How do you grip a surface where greasy side chains sit right beside charged ones? This site on a Tobe domain protein from Bacteroidota combines a helix, a strand and their neighbouring loops, so a nanobody has to cover hydrophobic groups without leaving polar ones buried and unpaired. All structures and outcomes here are computed rather than measured, and real binding may differ.

Target sequence: MNKVEGKIKTIQVQAKLSLLTVEVDTILIEVVVIDTPETSTYLKVGCPIQLMFKEIEVIIGKGNERSNSLENKINGTLKSIQHGDLFSKIIVATAIGELTSIISFHMAIELELKPEDKIMAMIKSTDIMLSA

Starting nanobody: QVKLQESGGGLVQPGESLTLSCAVSVRLDSLKVLGWYRQAPGKQREMVASIYRDGYTYYLDSVKGRFTVSRDNTKNTVKLQMNSLKPEDTAIYYCNAYETRGGDLYKYWGQGTQVTVSS

Modelled complex:
Amino acid sequence: MNKVEGKIKTIQVQAKLSLLTVEVDTILIEVVVIDTPETSTYLKVGCPIQLMFKEIEVIIGKGNERSNSLENKINGTLKSIQHGDLFSKIIVATAIGELTSIISFHMAIELELKPEDKIMAMIKSTDIMLSA
Amino acid sequence: QVKLQESGGGLVQPGESLTLSCAVSVRLDSLKVLGWYRQAPGKQREMVASIYRDGYTYYLDSVKGRFTVSRDNTKNTVKLQMNSLKPEDTAIYYCNAYETRGGDLYKYWGQGTQVTVSS
């Protein structure tokens, strides 16, 4: 489980959904939650918040491929990789800390992922959970 | 259709060295990753060392500093130099290669060679 600390910067509400931007260090992270400021008191600008997201939900790209619907794209450097038989566990150094990604072994080989590679970690805004 | 043939396994004392060799039936630069796996009795198979087409090498943490993987593109051979061997290095060692084409992963394995480090 990846966990990062941030602060709510903006809140936009549509129906029962809120679109947040959360400031984490120098980066803005988008989060979509099924909550509103009327239903949850933690949803206010300036509120400290923990962002949580699964290691299997961190998607890895090489190069500058941005033509996809993954809202959060974070540049990083591949710090380490541990190969298993079916899966590879990847640690990425980023401006928001070390992130862990789990991808298939097949894709780790296809992308030729190695330590020191410049990569992009991508996380869908709906795959981020909040803890106040 | 890639064929891999290991040699160089055997019985040694702790602290001794062995060199494993693997003959490969195709040009080494036609494969993305070449390397070595091992499997001890009752344990899962694990990647020990590999060498990428561009020369980058990967090592399992427990062998880093003791083992060295290398290749000779003119002889189509991959080697594993194993120094400072320990009883926990006892396993069947497999030469292996990976290639990807059209979105598919191709895996090639040798028959294995036994390495035994006496306790």

Numbering runs sequentially along each chain, not by an antibody scheme. Residues belong to the binder unless marked as the target's.

At the start, Lys32 pairs with target Glu112 and Asp54 with target Lys114. Val33, Met47, Tyr98 and Leu105 cover the patch around target Phe105 and Ile109. Each step mutates the incumbent, the best design so far, and is compared with it.

Step 1, p.Val33Leu + p.Lys107Arg, is predicted to bind better. In CDR1, Leu33 rests against target Ile109, as valine did. In CDR3, Lys107 had no stable partner, whereas arginine hydrogen-bonds to the backbone of target Asp85. The framework engages the same loop, Tyr37 bonding to the backbone of target Gly84 and Arg45 lying against target Asp85, although Thr100 loses its bond to target Glu110. Anchoring that loop may explain the gain, but neither mutation is tested alone. Both carry forward.

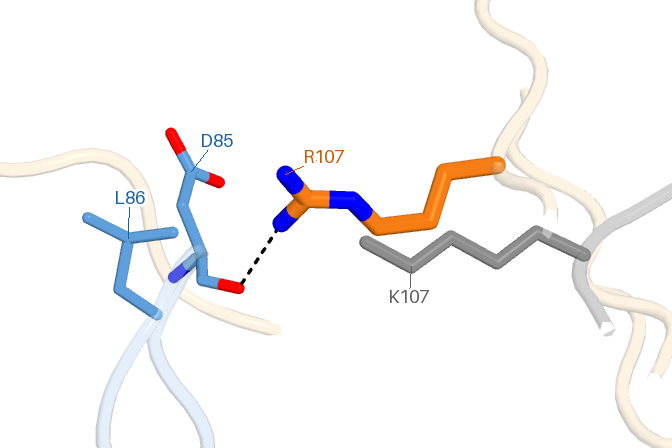
Close-up of p.Lys107Arg with target Asp85 and Leu86, showing the old side chain in gray, the new one in orange and target residues in blue. Only one of the repeated predictions is pictured each time, with dashes for its possible hydrogen bonds; the text counts only contacts that most of the models share.

Step 2, p.Leu33Phe + p.Tyr52Leu + p.Tyr98Phe, gives a poorer predicted binder. Both new phenylalanines touch more of the target helix, and Leu52 in CDR2 reaches target Lys114. However, framework Met47 loses its main-chain hydrogen bond with target His83, and Arg45 no longer lies against target Asp85. The extra hydrophobic contact may come at the expense of the fit along the strand and loop.

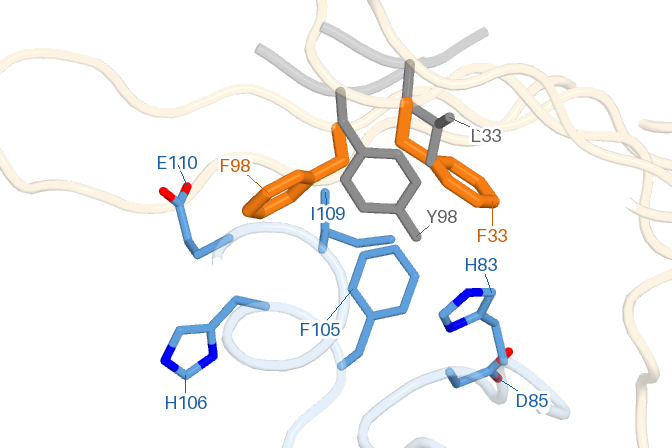
The mutations p.Tyr98Phe + p.Leu33Phe, with target residues including Phe105, His106 and Ile109.

Step 3, p.Tyr58Arg + p.Thr100Arg, is predicted to bind far worse. In the incumbent, Tyr58 of CDR2 lies against target Ile81 and His83 and bonds to the former's backbone, while Thr100 only grazes target Glu110. The variant cannot be placed reliably, so its contacts are unknown. Losing the tyrosine's hold on the strand is one plausible cause.

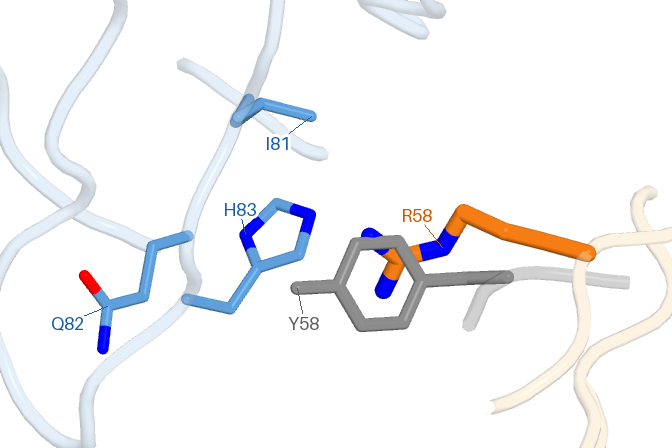
The mutation p.Tyr58Arg, with target Ile81, Gln82 and His83.

In step 4, p.Lys32Gln + p.Tyr52Phe + p.Tyr56Phe is predicted to diminish binding sharply. The incumbent's Lys32 touches target Ile109 and forms a salt bridge with target Glu110, which neutral glutamine cannot do. Tyr52, which skims the surface, and Tyr56, which leans on target Lys114, both lose their hydroxyls. No dependable complex emerges to show which loss matters.

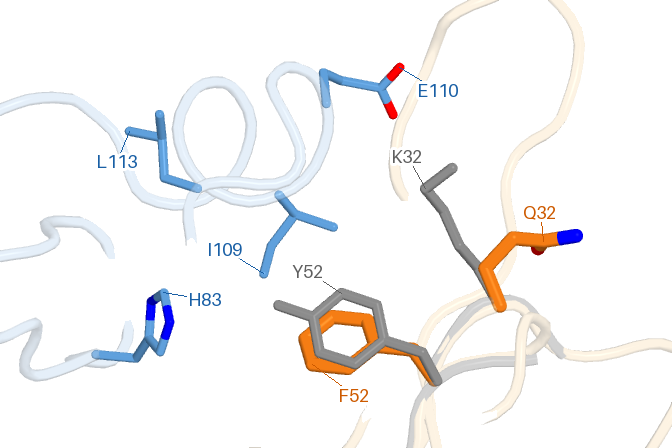
The p.Tyr52Phe + p.Lys32Gln changes overlaid on the earlier design's pose, with target His83, Ile109, Glu110 and Leu113.

Step 5, p.Tyr56Trp + p.Tyr58Phe + p.Arg107Leu, is predicted to bind worse. Tryptophan extends the contact from target Lys114 to target Pro115. Phe58 keeps the ring packing but lacks the hydroxyl that bonded to target Ile81, and Leu107 lets go of target Asp85. The Tyr37 hydrogen bond and Arg45's salt bridge to target Asp85 also disappear, suggesting that more hydrophobic surface does not repay these polar losses.

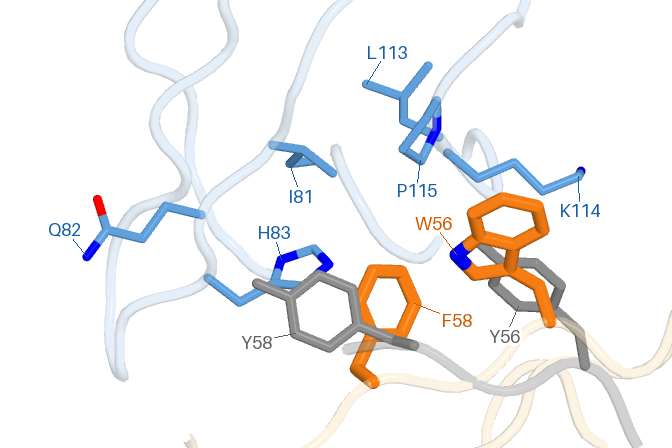
A view of p.Tyr58Phe + p.Tyr56Trp, with target residues including Ile81, His83, Lys114 and Pro115.

With p.Lys32Met + p.Tyr56Trp + p.Arg107Lys, step 6 yields a poorer predicted binder. Methionine is about as long as lysine but has no charge to offer target Glu110. The residues meeting target Lys114 and Asp85 change too, and the variant's placement is too uncertain to separate these effects.

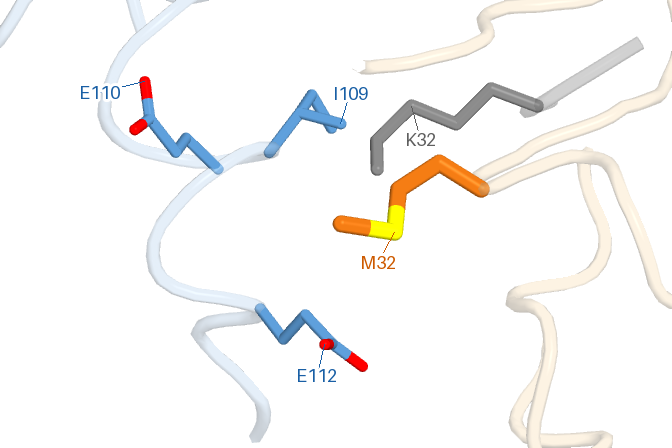
The mutation p.Lys32Met, with target Ile109, Glu110 and Glu112.

Step 7, p.Asp29Ser + p.Thr100Val + p.Arg107Lys, is predicted to diminish binding. Position 29 has no lasting contact either way, and Val100 settles against target Glu110, which threonine only brushed. Lys107 drops the bond to target Asp85, while Tyr37 and Arg45 lose their bonds to that loop. This roughly reverses step 1, supporting the idea that the loop contacts matter.

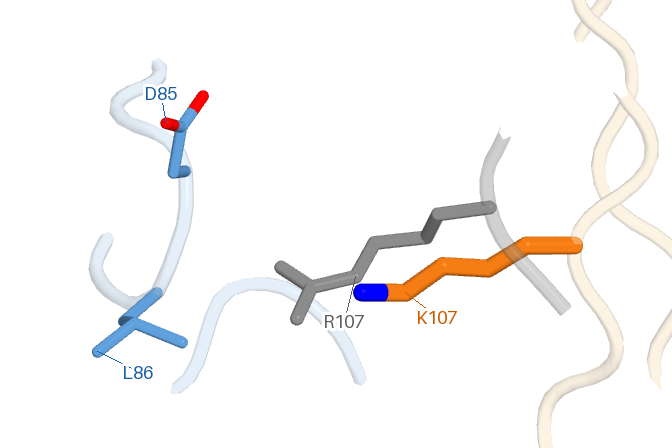
Close-up of p.Arg107Lys with target Asp85 and Leu86.

Step 8, p.Tyr52Phe + p.Tyr56Gln + p.Arg107Gln, is a much poorer predicted binder. It removes the ring resting on target Lys114, the positive charge beside target Asp85 and the hydroxyl of Tyr52. Any of these could contribute, but there is no trustworthy arrangement from which to read new contacts.

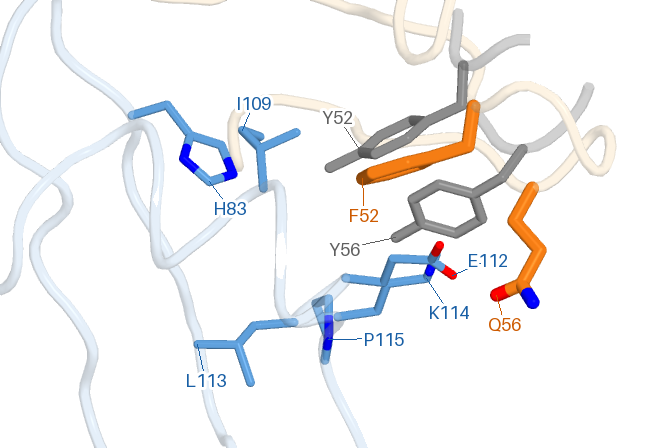
The mutations p.Tyr52Phe + p.Tyr56Gln, with target residues including His83, Ile109 and Lys114.

In step 9, p.Leu33Phe + p.Tyr56Gly is predicted to bind far worse. Phenylalanine adds bulk where leucine met target Ile109, and glycine leaves no side chain to cover target Lys114. Crowding or a more flexible CDR2 could be responsible, though the binding geometry is unresolved.

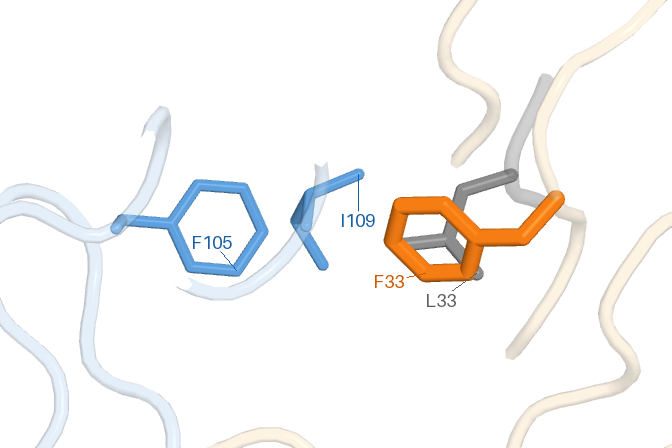
The mutation p.Leu33Phe, with target Phe105 and Ile109.

Step 10, p.Thr100Ser + p.Gly102Ser + p.Leu105Phe, is predicted to boost binding. All three lie in CDR3. Ser100 turns a glancing contact with target Glu110 into a hydrogen bond. The binder's new Phe105 spans target His106 and Glu110, where leucine reached only the histidine. Tyr98 also gains contact with that histidine and a hydrogen bond to the glutamate, while Ser102 finds no regular partner. Hydroxyls are good donors for a carboxylate, so the benefit plausibly comes from surrounding target Glu110 more fully. All three mutations join the incumbent.

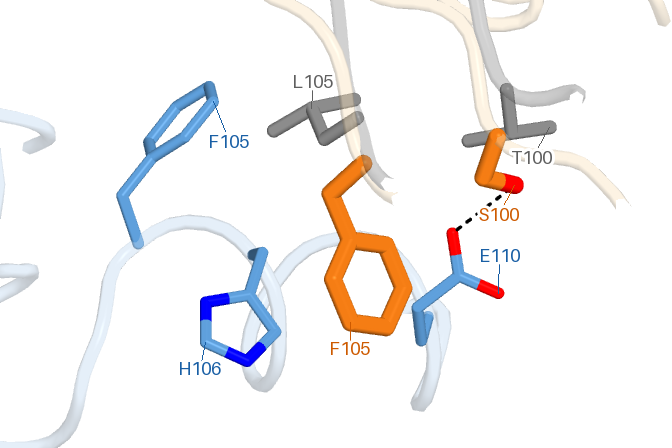
A view of p.Leu105Phe + p.Thr100Ser with target Phe105, His106 and Glu110.

Step 11, p.Tyr56Phe + p.Tyr58Val + p.Phe105Leu, gives a far poorer predicted binder. Valine has neither the ring nor the hydroxyl that Tyr58 uses on the target strand. The ring over target His106 and Glu110 goes as well, as does the hydroxyl of Tyr56. Both strand and helix contacts may suffer, but the variant has no reliable placement to confirm it.

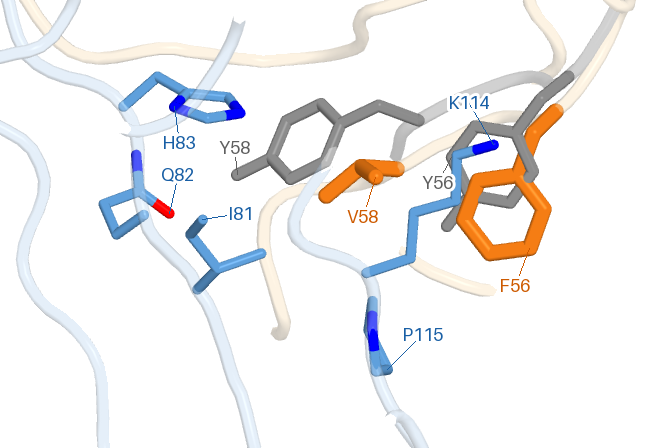
The mutations p.Tyr58Val + p.Tyr56Phe, with target residues including Ile81, His83 and Lys114.

For step 12, p.Ser100Ile + p.Phe105Leu + p.Arg107Lys is predicted to diminish binding greatly. Ile100 touches target Glu110 but cannot replace serine's hydrogen bond, and Leu105 contacts target Phe105 and His106, leaving the glutamate. Lys32 switches its salt bridge from target Glu110 to target Glu112. Lys107 hardly reaches target Asp85, and Tyr37 releases target Gly84. The hold on both helix and loop appears to loosen.

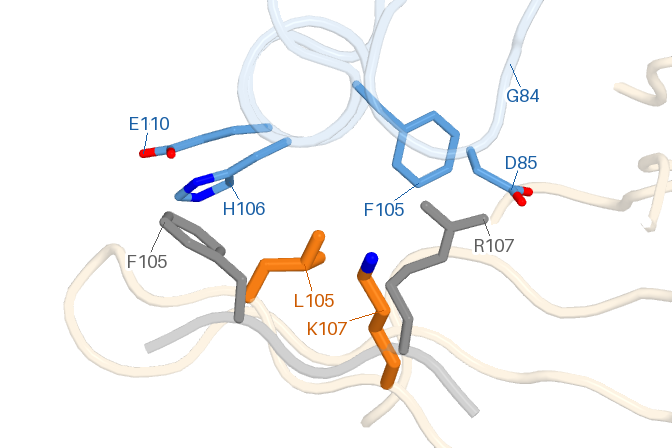
Close-up of p.Phe105Leu + p.Arg107Lys with target Gly84, Asp85, Phe105, His106 and Glu110.

Step 13, p.Leu28Ile + p.Asp29Ser + p.Asp54Lys, is a better predicted binder. Although Asp54 of CDR2 paired with target Lys114 in the starting design, in the incumbent it sits near target Glu112, acid beside acid. Lysine turns that repulsion into a salt bridge. This is the likeliest explanation, since positions 28 and 29 make no persistent target contact before or after, though they could act through the shape of CDR1. All three are kept.

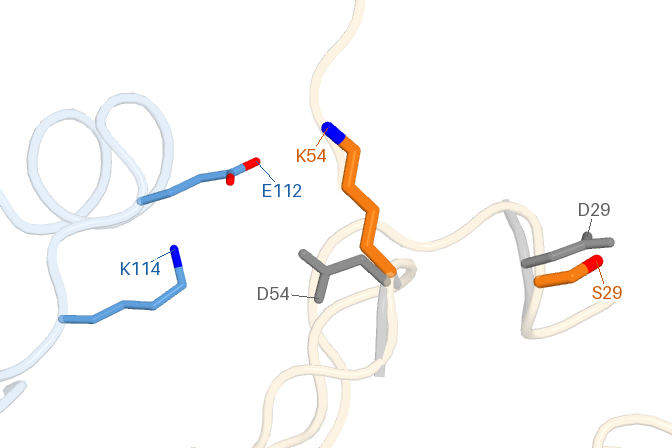
The mutations p.Asp54Lys + p.Asp29Ser, with target Glu112 and Lys114.

Step 14, p.Leu34Ala + p.Phe105Leu + p.Arg107Lys, is predicted to bind much worse. It replaces the ring on target His106 and Glu110, along with the arginine that now links target Asp85 and Phe105. Leu34 has no stable target contact, but shrinking it might disturb the nanobody's own packing. The modelled complex is too uncertain to say more.

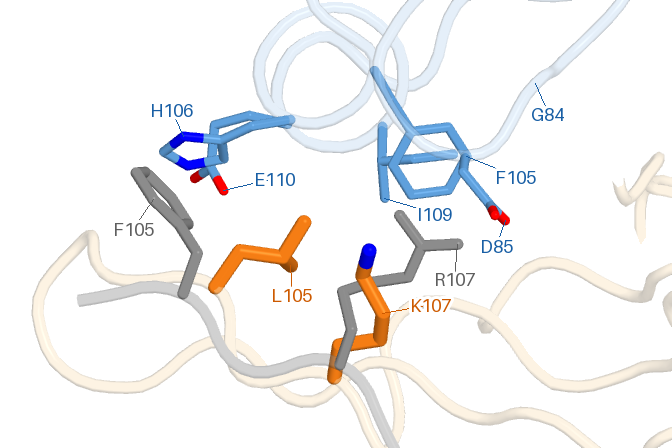
A view of p.Phe105Leu + p.Arg107Lys, with target residues including Asp85, Phe105, His106 and Glu110.

In step 15, p.Tyr52Asn + p.Tyr56His + p.Arg107Gln makes a poorer predicted binder. Gln107 preserves both the backbone bond to target Asp85 and the contact with target Phe105. In contrast, Asn52 and His56 give up the tyrosines' packing against target Ile109 and Lys114, respectively, and Lys54 loses its salt bridge. The contacts therefore point toward CDR2 as the source of the decline.

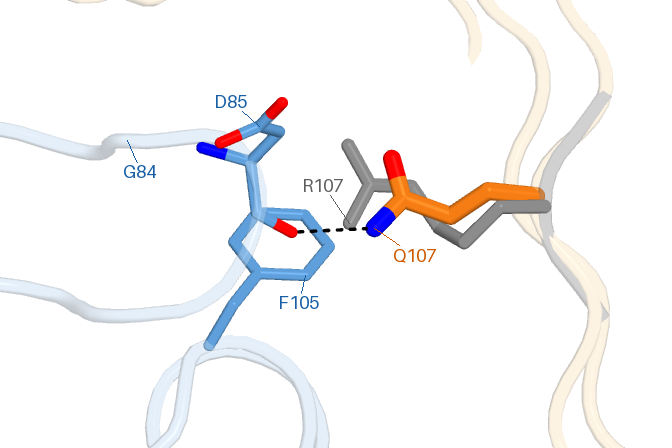
The mutation p.Arg107Gln, with target Gly84, Asp85 and Phe105.

Step 16 applies p.Ser100Ile + p.Phe105Leu + p.Arg107Lys to the current incumbent and is predicted to bind far worse. Unlike in step 12, Lys107 retains the backbone bond to target Asp85. What recurs is that target Glu110 loses the Ser100 hydrogen bond, the neighbouring ring and the salt bridge from Lys32, which again turns to target Glu112. That repetition suggests the network around target Glu110 is the main casualty.

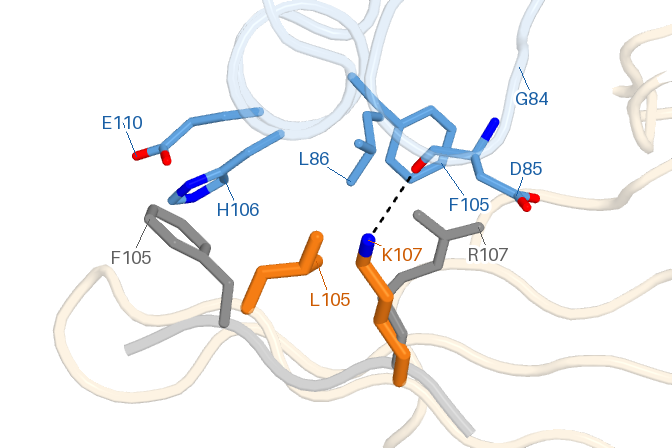
The mutations p.Phe105Leu + p.Arg107Lys, with target residues including Asp85, Leu86, His106 and Glu110.

Step 17, p.Leu33Gly + p.Tyr52Pro + p.Tyr56Phe, is a much poorer predicted binder. Leu33 and Tyr52 both covered target Ile109, while Tyr56 met target Lys114. Glycine and proline probably sacrifice packing and may distort the backbone, although no credible complex is available to show it.

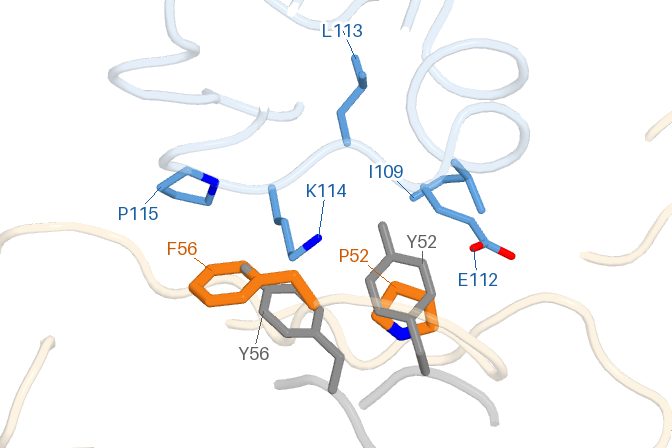
Close-up of p.Tyr56Phe + p.Tyr52Pro, with target residues including Ile109, Lys114 and Pro115.

The best design overall is the incumbent from step 13, carrying p.Leu28Ile + p.Asp29Ser + p.Val33Leu + p.Asp54Lys + p.Thr100Ser + p.Gly102Ser + p.Leu105Phe + p.Lys107Arg. It is predicted to bind far better than the start, with moderate confidence in the modelled interface.

Final sequence: QVKLQESGGGLVQPGESLTLSCAVSVRISSLKLLGWYRQAPGKQREMVASIYRKGYTYYLDSVKGRFTVSRDNTKNTVKLQMNSLKPEDTAIYYCNAYESRSGDFYRYWGQGTQVTVSS

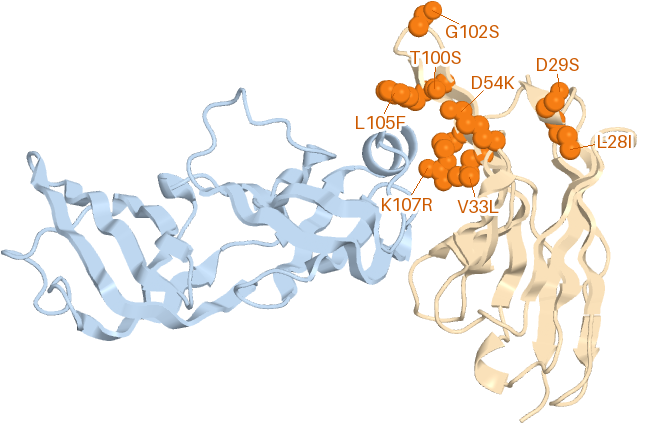
The whole final complex, with the target in pale blue, the binder in pale orange and side chains that differ from the start as orange spheres.

So what does this target want? Every step changed several residues, so preferences at single positions remain inferences. On the helix, the predictions favor polar partners around target Glu110: a positive Lys32 and hydroxyls from Tyr98 and Ser100, with an aromatic ring at binder position 105 alongside. Leu33, Tyr52 and Tyr98 cover target Ile109. In the adjoining loop, they favor a positive residue at binder position 54 facing target Glu112, and Tyr56 against target Lys114.

Along the strand and its loop, the predictions favor hydrogen bonds to the target backbone, from Tyr58, the Met47 main chain, Tyr37 and a long donor at binder position 107. Arginine holds that last bond most consistently, though glutamine and sometimes lysine can make it. Framework Arg45 pairs with target Asp85, and Trp109 lies against it.

The predictions disfavor combinations that neutralize Lys32, put a hydrophobic residue at binder position 100, swap Leu33 for phenylalanine or glycine, or replace the CDR2 tyrosines. Above all, they argue against gaining hydrophobic contact at the cost of these hydrogen bonds and salt bridges.